User: Which surface of Paenibacillus adenylate kinase does this 63-residue minibinder cover?

Target: MRKIIFVGGIHGVGKTYLCKEICKEIDLPHFSASQLIRKQKEEEMSALKNVTDVKANQAALIMAINNLMIDTPSLLLDGHFCILNREGEIEGVPTETFERMEVACFLVITDEPEKIRARLKARDNIEYSIEMLDNFQSEEISYAKQLSKISKVPLLIHKSRDDRKNLYNFINDNIYI

Starting binder: MTSEERLRQLIRESRTEEEAREAFRAFYEEAAQNPRVASFIYAAGDLSYEELLELFLEDWRAQ

The two are predicted to dock like this:
């Protein structure tokens, strides 16, 4: 059975950089949920709708994961624990989605909202609300804790620039059982 | 009006690529400040502004 390490964290937290460092230290394939969804839905007429149709995208993600042809027992999948619905409310990705992935452990990457805002400004030249970023990150963390409790799946919360020894130990403890 | 309906309207109303780029930037700047609009950004995962803009422009060109 393939073991998925699910990595959450909001936009600008440094997930991509950290996932690359993890893959250098621990020989794991890495996939982005958004990239898997896009590849699975490649034949859709609307490029933007493929990205924004949250419910269809959860189904597409599960199909994409099931269709992966890899020969390693584990993989790193980055994504989000929470989404915003059309009313602007923060909503957790359904627990069923994570159960269908058979996630072995959860990892939430965090950082100070001010640093997240600065990275997003540097990347996109867009001013993000610090309050909005703080709220999104708080909800991401809160839902990850709830998921871990309900599903009995281990969780580590890792601040983006902290020493990674505990992070690597956590991952190794959950993929070599 | 949903973010999807707003984006579709911006596509219909933009007469040139420059107008489409400006319309998308204005929408995105609102989304970065307003949770009611931000669902678009979160649904996109880790896609950058430039990547999302290109998807929007693909849809604009295809109309």
């Amino acid at each position: 059975m393939r073991k998925i390490i699910f990595v959450g964290g909001i936009h600008g937290v440094g997930k991509t950089y950290l996932c690359k460092e993890i893959c250098k230290e621990i020989d794991l394939p890495h996939f982005s949920a958004s990239q898997l969804i896009r590849k699975q839905k490649e034949e859709e007429m609307s490029a933007l709708k493929n990205v924004t149709d949250v419910k269809a995208n959860q189904a597409a993600l599960i199909m994409a994961i099931n269709n992966l042809m890899i020969d390693t027992p584990s993989l790193l999948l980055d994504g989000h624990f929470c989404i915003l619905n059309r009313e602007g409310e923060i909503e957790g990705v359904p627990t069923e989605t994570f159960e269908r992935m058979e996630v072995a452990c959860f990892l939430v990457i965090t950082d100070e909202p001010e640093k997240i805002r600065a990275r997003l400004k540097a990347r996109d030249n867009i001013e993000y609300s610090i309050e909005m970023l703080d709220n999104f990150q708080s909800e991401e963390i809160s839902y990850a804790k709830q998921l871990s409790k309900i599903s009995k799946v281990p969780l580590l919360i890792h601040k983006s620039r902290d020493d990674r020894k505990n992070l690597y130990n956590f991952i190794n403890d959950n993929i070599y059982i | 009006m949903t973010s999807e309906e707003r984006l579709r309207q911006l596509i219909r109303e933009s007469r040139t690529e420059e107008e489409a780029r400006e319309a998308f930037r204005a929408f995105y700047e609102e989304a970065a400040q307003n949770p009611r609009v931000a669902s678009f950004i979160y649904a996109a995962g880790d896609l950058s502004y430039e990547e999302l803009l290109e998807l929007f422009l693909e849809d604009w060109r295809a109309q």

Model: It covers the target's surface around His11 and Lys15, a patch from Ser46 to Thr52, the area near Leu84, and a stretch from Arg123 to Phe136. The binder meets these with three helices and a long loop between the second and third. Every structure and binding outcome here is computed rather than measured.

User: The starting binder is the current lead, and its loop residue Ser39 rests against target Leu84. Would Ser39→Asn bind better or worse?

Model: Neither; the prediction is about the same. Asparagine keeps the Leu84 contact and adds no other, so the slightly larger polar group seems to fit without contributing more.

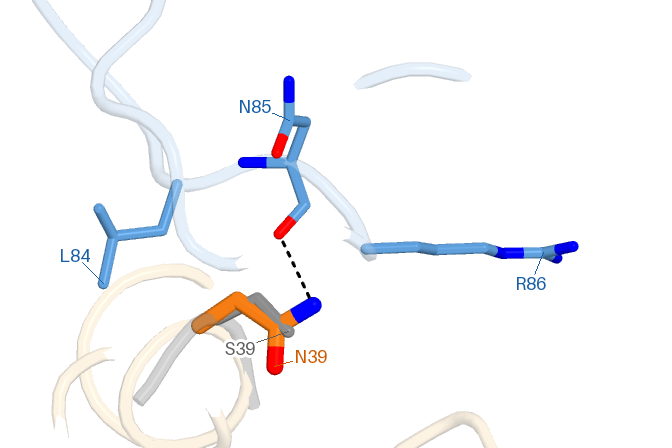
Ser39→Asn, with the old side chain in gray, the new one in orange, and target Leu84, Asn85 and Arg86 in blue. In every panel, a dashed line is a polar contact in that particular model; the description keeps to bonds found in a majority of the models.

User: In the same loop, Phe40 lies against target Leu48 and Thr52. Tell me whether Phe40→Arg affects binding.

Model: It seems to: predicted binding weakens. Arginine only grazes Thr52, while binder Ala38 loses target Phe136 and binder Ile41 loses target His11. A charged group probably substitutes poorly for the ring on this largely nonpolar patch, unsettling the loop.

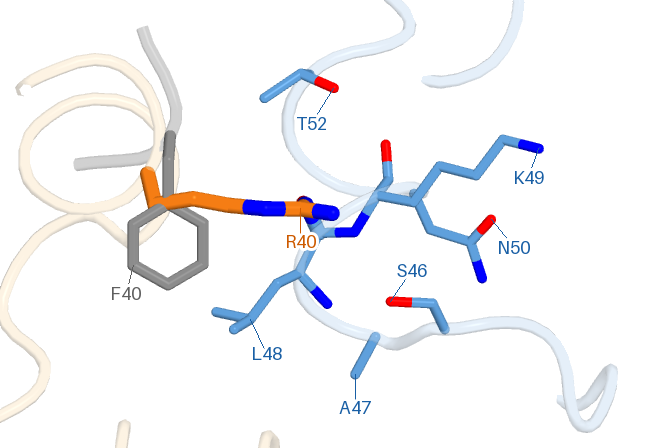
Phe40→Arg near target Leu48 and Thr52.

User: Leu7, in the binder's first helix, touches target Leu48. What is the expected outcome of Leu7→Tyr?

Model: Likely comparable to the current lead. Tyrosine reaches target Ala47 as well as Leu48, but binder Phe40 and Ala43 exchange their old partners for target Val51. The gains and losses may cancel.

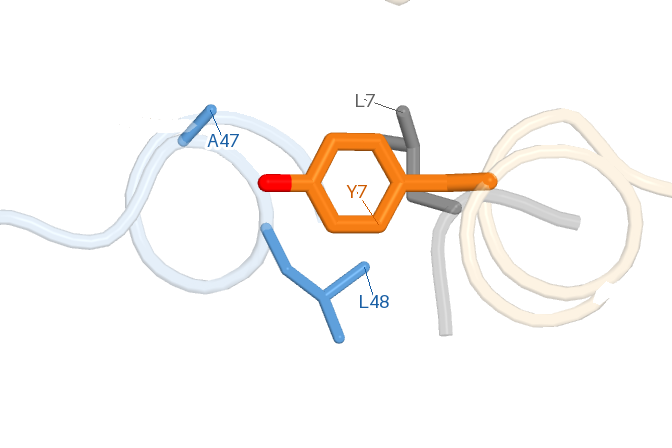
Leu7→Tyr beside target Ala47 and Leu48.

User: Binder loop residue Arg36 only brushes target Arg86, Glu87 and Gly88. Does Arg36→Met bind more tightly than the current lead?

Model: No, it is predicted to bind about as tightly. Methionine settles against Glu87, and binder Ala38 loses target Met132. The arginine's charge apparently contributes little.

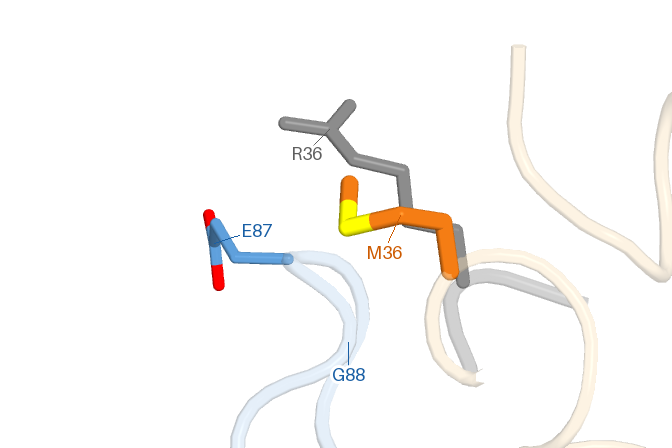
Arg36→Met beside target Glu87 and Gly88.

User: Leu55, in the binder's third helix, contacts target Ala47, Leu48 and Val51. Would Leu55→Asp bind better or worse?

Model: Neither, as modelled. Aspartate gives up those nonpolar contacts but forms a salt bridge with target Arg38, and binder Arg8 picks up target Leu48. The new interactions may offset the lost packing.

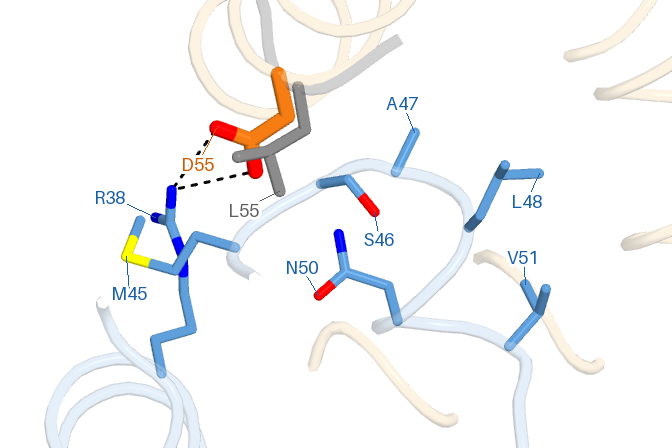
Leu55→Asp with target Arg38, Ala47, Leu48 and Val51.

User: Back at binder Ser39, against target Leu84, tell me whether Ser39→Ala affects binding.

Model: It doesn't appear to in the prediction. Alanine touches Leu84 just as serine and asparagine do, suggesting that this contact needs no polar group.

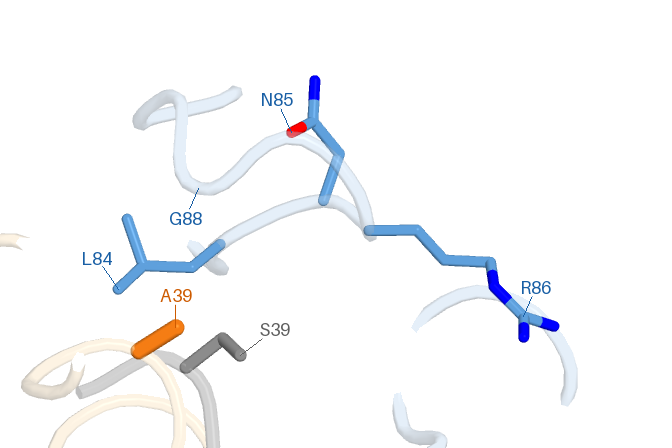
Ser39→Ala near target Leu84, Asn85, Arg86 and Gly88.

User: Binder loop residue Ala43 sits against target Thr52. Report the expected outcome of Ala43→Leu.

Model: Likely comparable to the current lead. Leucine meets target Leu84 instead, while binder Leu47 and Leu55 come away from target Val51. The extra bulk seems to redistribute the packing without improving it.

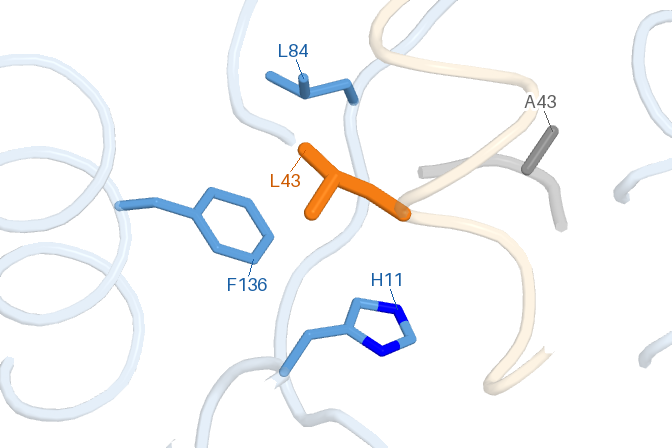
Ala43→Leu, with the old binder laid onto the new pose, near target His11, Leu84 and Phe136.

User: Arg25, in the binder's second helix, hydrogen-bonds to the backbone of target Asn125. Does Arg25→Tyr bind more tightly?

Model: No, less tightly, according to the prediction. This design cannot be placed reliably on the target, so its contacts are unknown. Possibly a rigid ring cannot reach the backbone as the long, flexible arginine does.

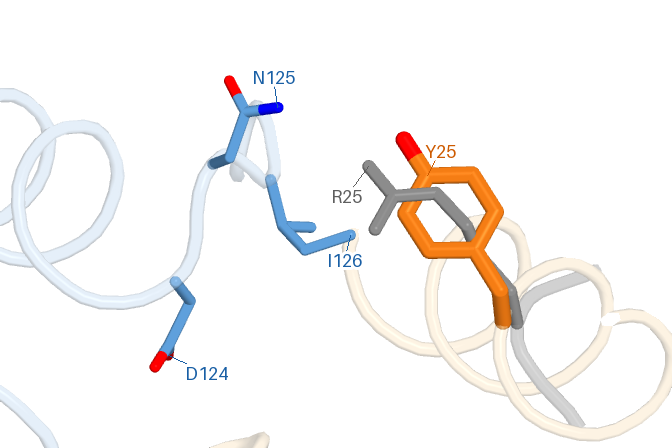
Arg25→Tyr with target Asp124, Asn125 and Ile126.

User: In that same helix, Ala32 touches target Tyr128 and shares a backbone-to-backbone hydrogen bond with target Ser129. Would Ala32→Phe bind better or worse?

Model: It is predicted to bind worse. No trustworthy bound arrangement emerges, so the reason is conjecture: where two backbones come close enough to bond, there is probably little room for a phenyl ring.

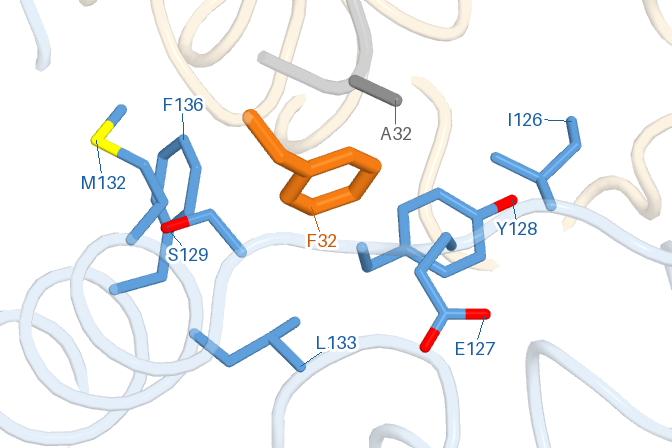
Ala32→Phe with target Tyr128, Ser129 and Met132.

User: Binder loop residue Ala44 makes only faint contact with target Ser34 and Val51. Tell me whether Ala44→Gly affects binding.

Model: It seems to: predicted binding improves, and this design becomes the current lead. Glycine has the same faint contacts, while binder Ala38 loosens from target Met132 and Phe136, and binder Phe40 from target Leu48. The contacts don't explain the gain, though glycine may permit a more comfortable backbone turn.

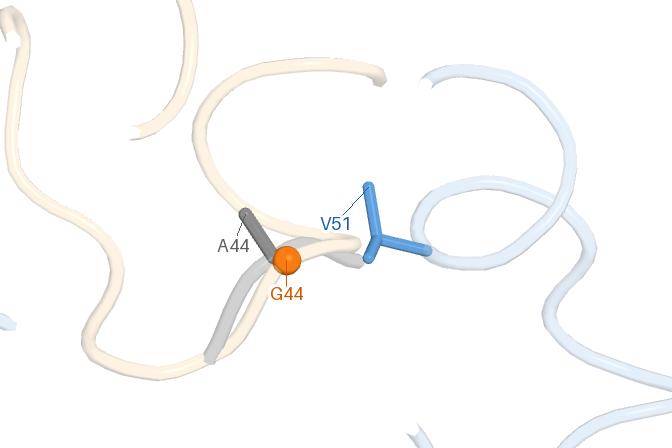
Ala44→Gly near target Val51.

User: With Gly44 carried forward, consider second-helix Tyr28, which lies against target Ile126 and Tyr128 and hydrogen-bonds to the latter. What is expected of Tyr28→Trp?

Model: Binding is likely to be severely impaired. Tryptophan retains the Ile126 contact and a hydrogen bond to Tyr128, but no longer packs against that tyrosine. The larger ring probably has the wrong shape for this spot.

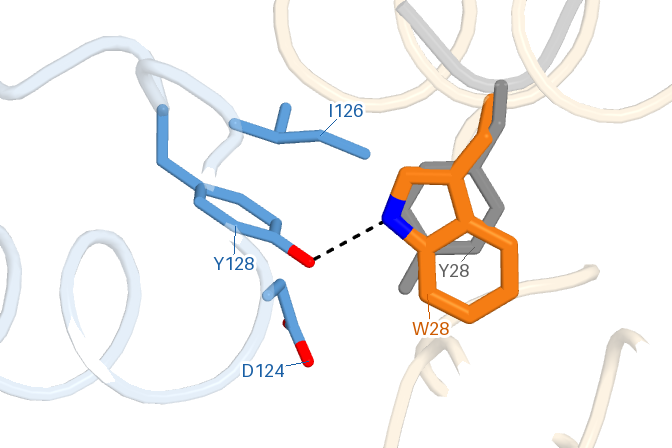
Tyr28→Trp beside target Asp124, Ile126 and Tyr128.

User: Leu52, in the binder's third helix, scarcely reaches target Leu48 and Val51. Does Leu52→Met bind more tightly?

Model: No, computed binding is weaker. Methionine makes no consistent target contact, but so small a loss explains little. The branched leucine may help support the binder's own fold.

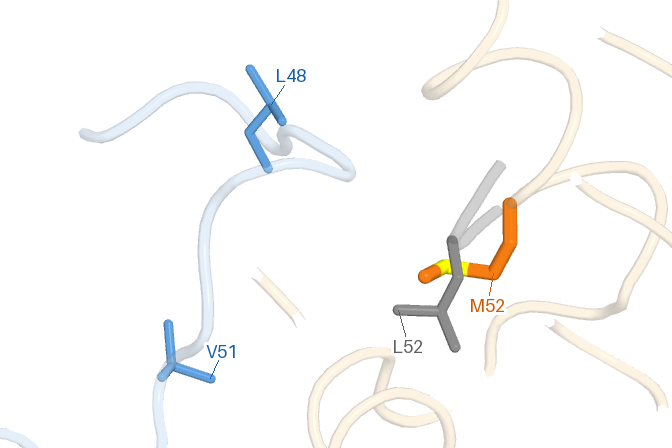
Leu52→Met near target Leu48 and Val51.

User: In the current lead, loop residue Ala38 just skims target Leu84 and Met132. Would Ala38→Gly bind better or worse?

Model: Far worse, the prediction says. Glycine has no lasting target contact, and binder Leu7, Gln33 and Tyr42 lose their packing with target Leu48, Ser129 and His11, respectively. Such scattered losses suggest that alanine helps hold the loop's shape, and that glycine's flexibility is costly here.

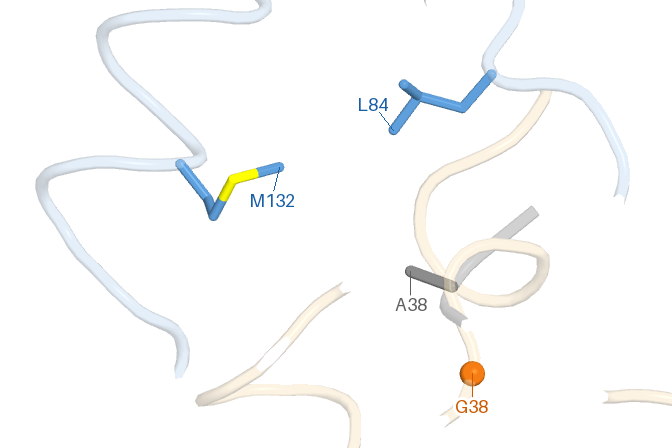
Ala38→Gly near target Leu84 and Met132.

User: Asp59, in the binder's third helix, hydrogen-bonds to target Ser46 and the backbone of target Ala47 and Leu48. Tell me whether Asp59→Ala affects binding.

Model: It seems to: modelled binding weakens sharply. Alanine touches Leu48 but makes none of those bonds, and binder Leu55 loses target Ala47. The carboxylate probably caps the start of a short target helix, where exposed backbone NH groups need an acceptor.

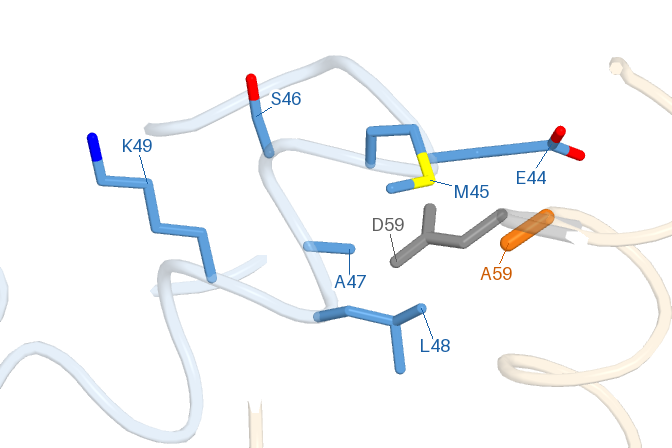
Asp59→Ala beside target Ser46, Ala47 and Leu48.

User: Binder loop residue Leu47 now rests on target Arg38 and Val51. Report the expected outcome of Leu47→Gln.

Model: Likely improved, so Gln47 joins Gly44 in the current lead. Glutamine itself only brushes target His11 and Arg123, but binder Tyr42 gains a backbone-to-backbone hydrogen bond with target Leu84, and binder Asp46 closes against His11. The benefit looks indirect: a polar side chain that leaves the old contacts may let the loop seat better.

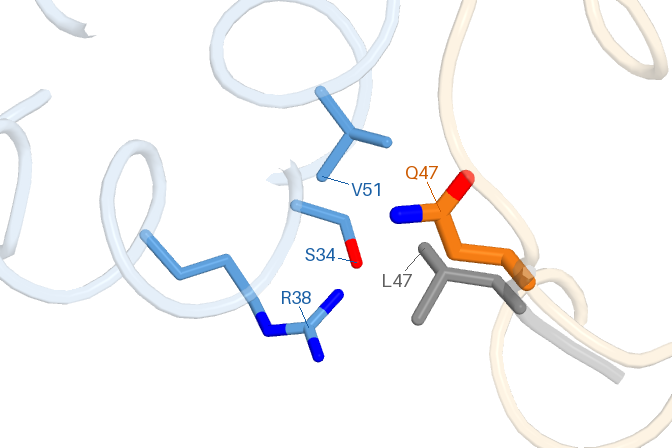
Leu47→Gln with target Ser34, Arg38 and Val51.

User: Next door, binder Asp46 touches target His11, forms a salt bridge with Lys15 and hydrogen-bonds to His80, but sits near the target's like-charged Asp78. Does Asp46→Gly bind more tightly?

Model: No, it is predicted to bind much less tightly. Glycine makes a backbone hydrogen bond to target Arg123, but the aspartate's interactions vanish, as do the bonds from binder Tyr42 to target Leu84 and binder Gly45 to target His11. The aspartate apparently anchors the loop, outweighing any repulsion from Asp78.

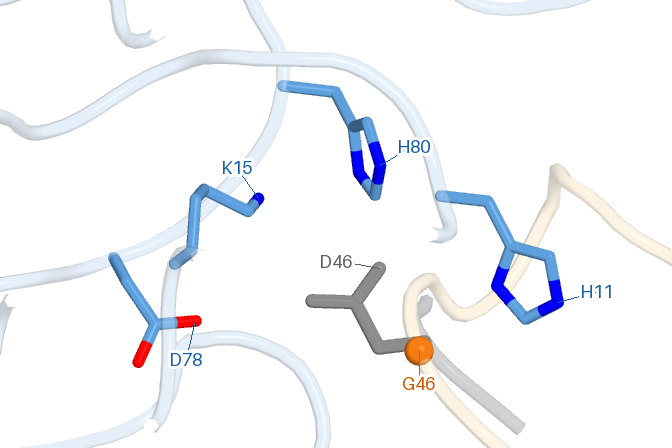
Asp46→Gly among target His11, Lys15, Asp78 and His80.

User: Besides its backbone bond, binder loop residue Tyr42 nestles against target His11, Leu84, Met132 and Phe136. Would Tyr42→Trp bind better or worse?

Model: Neither; predicted binding is about the same, so tyrosine stays. Tryptophan keeps the backbone bond and most of the packing, trading target Met132 for Tyr128 and Leu133. This pocket seems roomy enough for either ring.

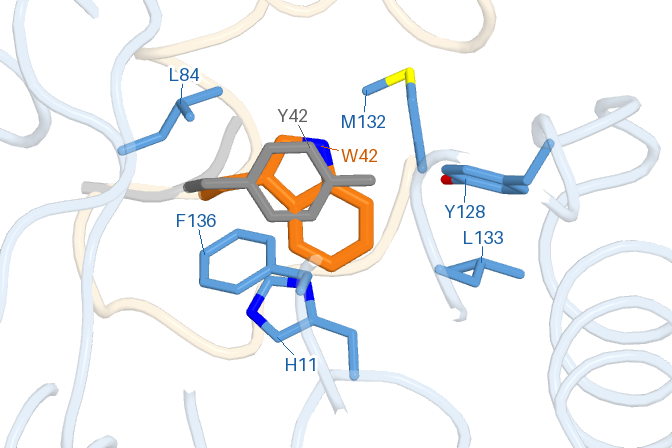
Tyr42→Trp among target His11, Leu84, Tyr128, Met132, Leu133 and Phe136.

User: Which design is best overall?

Model: The one carrying Ala44→Gly/Leu47→Gln. It is predicted to bind far better than the starting binder, and its interface is modelled with confidence.

Its sequence: MTSEERLRQLIRESRTEEEAREAFRAFYEEAAQNPRVASFIYAGGDQSYEELLELFLEDWRAQ

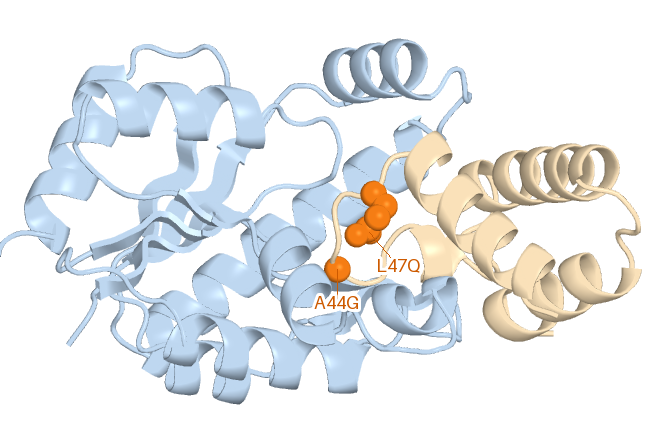
The whole final complex, with the target in pale blue, the binder in pale orange, and Ala44→Gly/Leu47→Gln as orange spheres.

User: What does this target want from a binder?

Model: The predictions favor two acidic anchors on the binder: Asp46 facing target Lys15 and His80, and Asp59 accepting hydrogen bonds from target Ser46 and the adjoining backbone. Along the second helix, they favor Arg25 reaching the target backbone, Tyr28 fitted against target Ile126 and Tyr128, and a small Ala32. Binder position 42 fills the pocket by target Leu84 and Phe136 about equally well with tyrosine or tryptophan.

Loop shape appears to matter too. The predictions prefer glycine at binder position 44, glutamine over leucine at 47, and alanine over glycine at 38, although each preferred residue has little direct contact with the target. Binder positions 7, 36, 39, 43 and 55 tolerate the substitutions tried, without benefit.

In the binder, the predictions argue most strongly against removing either anchoring carboxylate, enlarging Tyr28 to tryptophan or putting glycine at 38. They also disfavor tyrosine at 25, phenylalanine at 32, arginine at 40 and methionine at 52.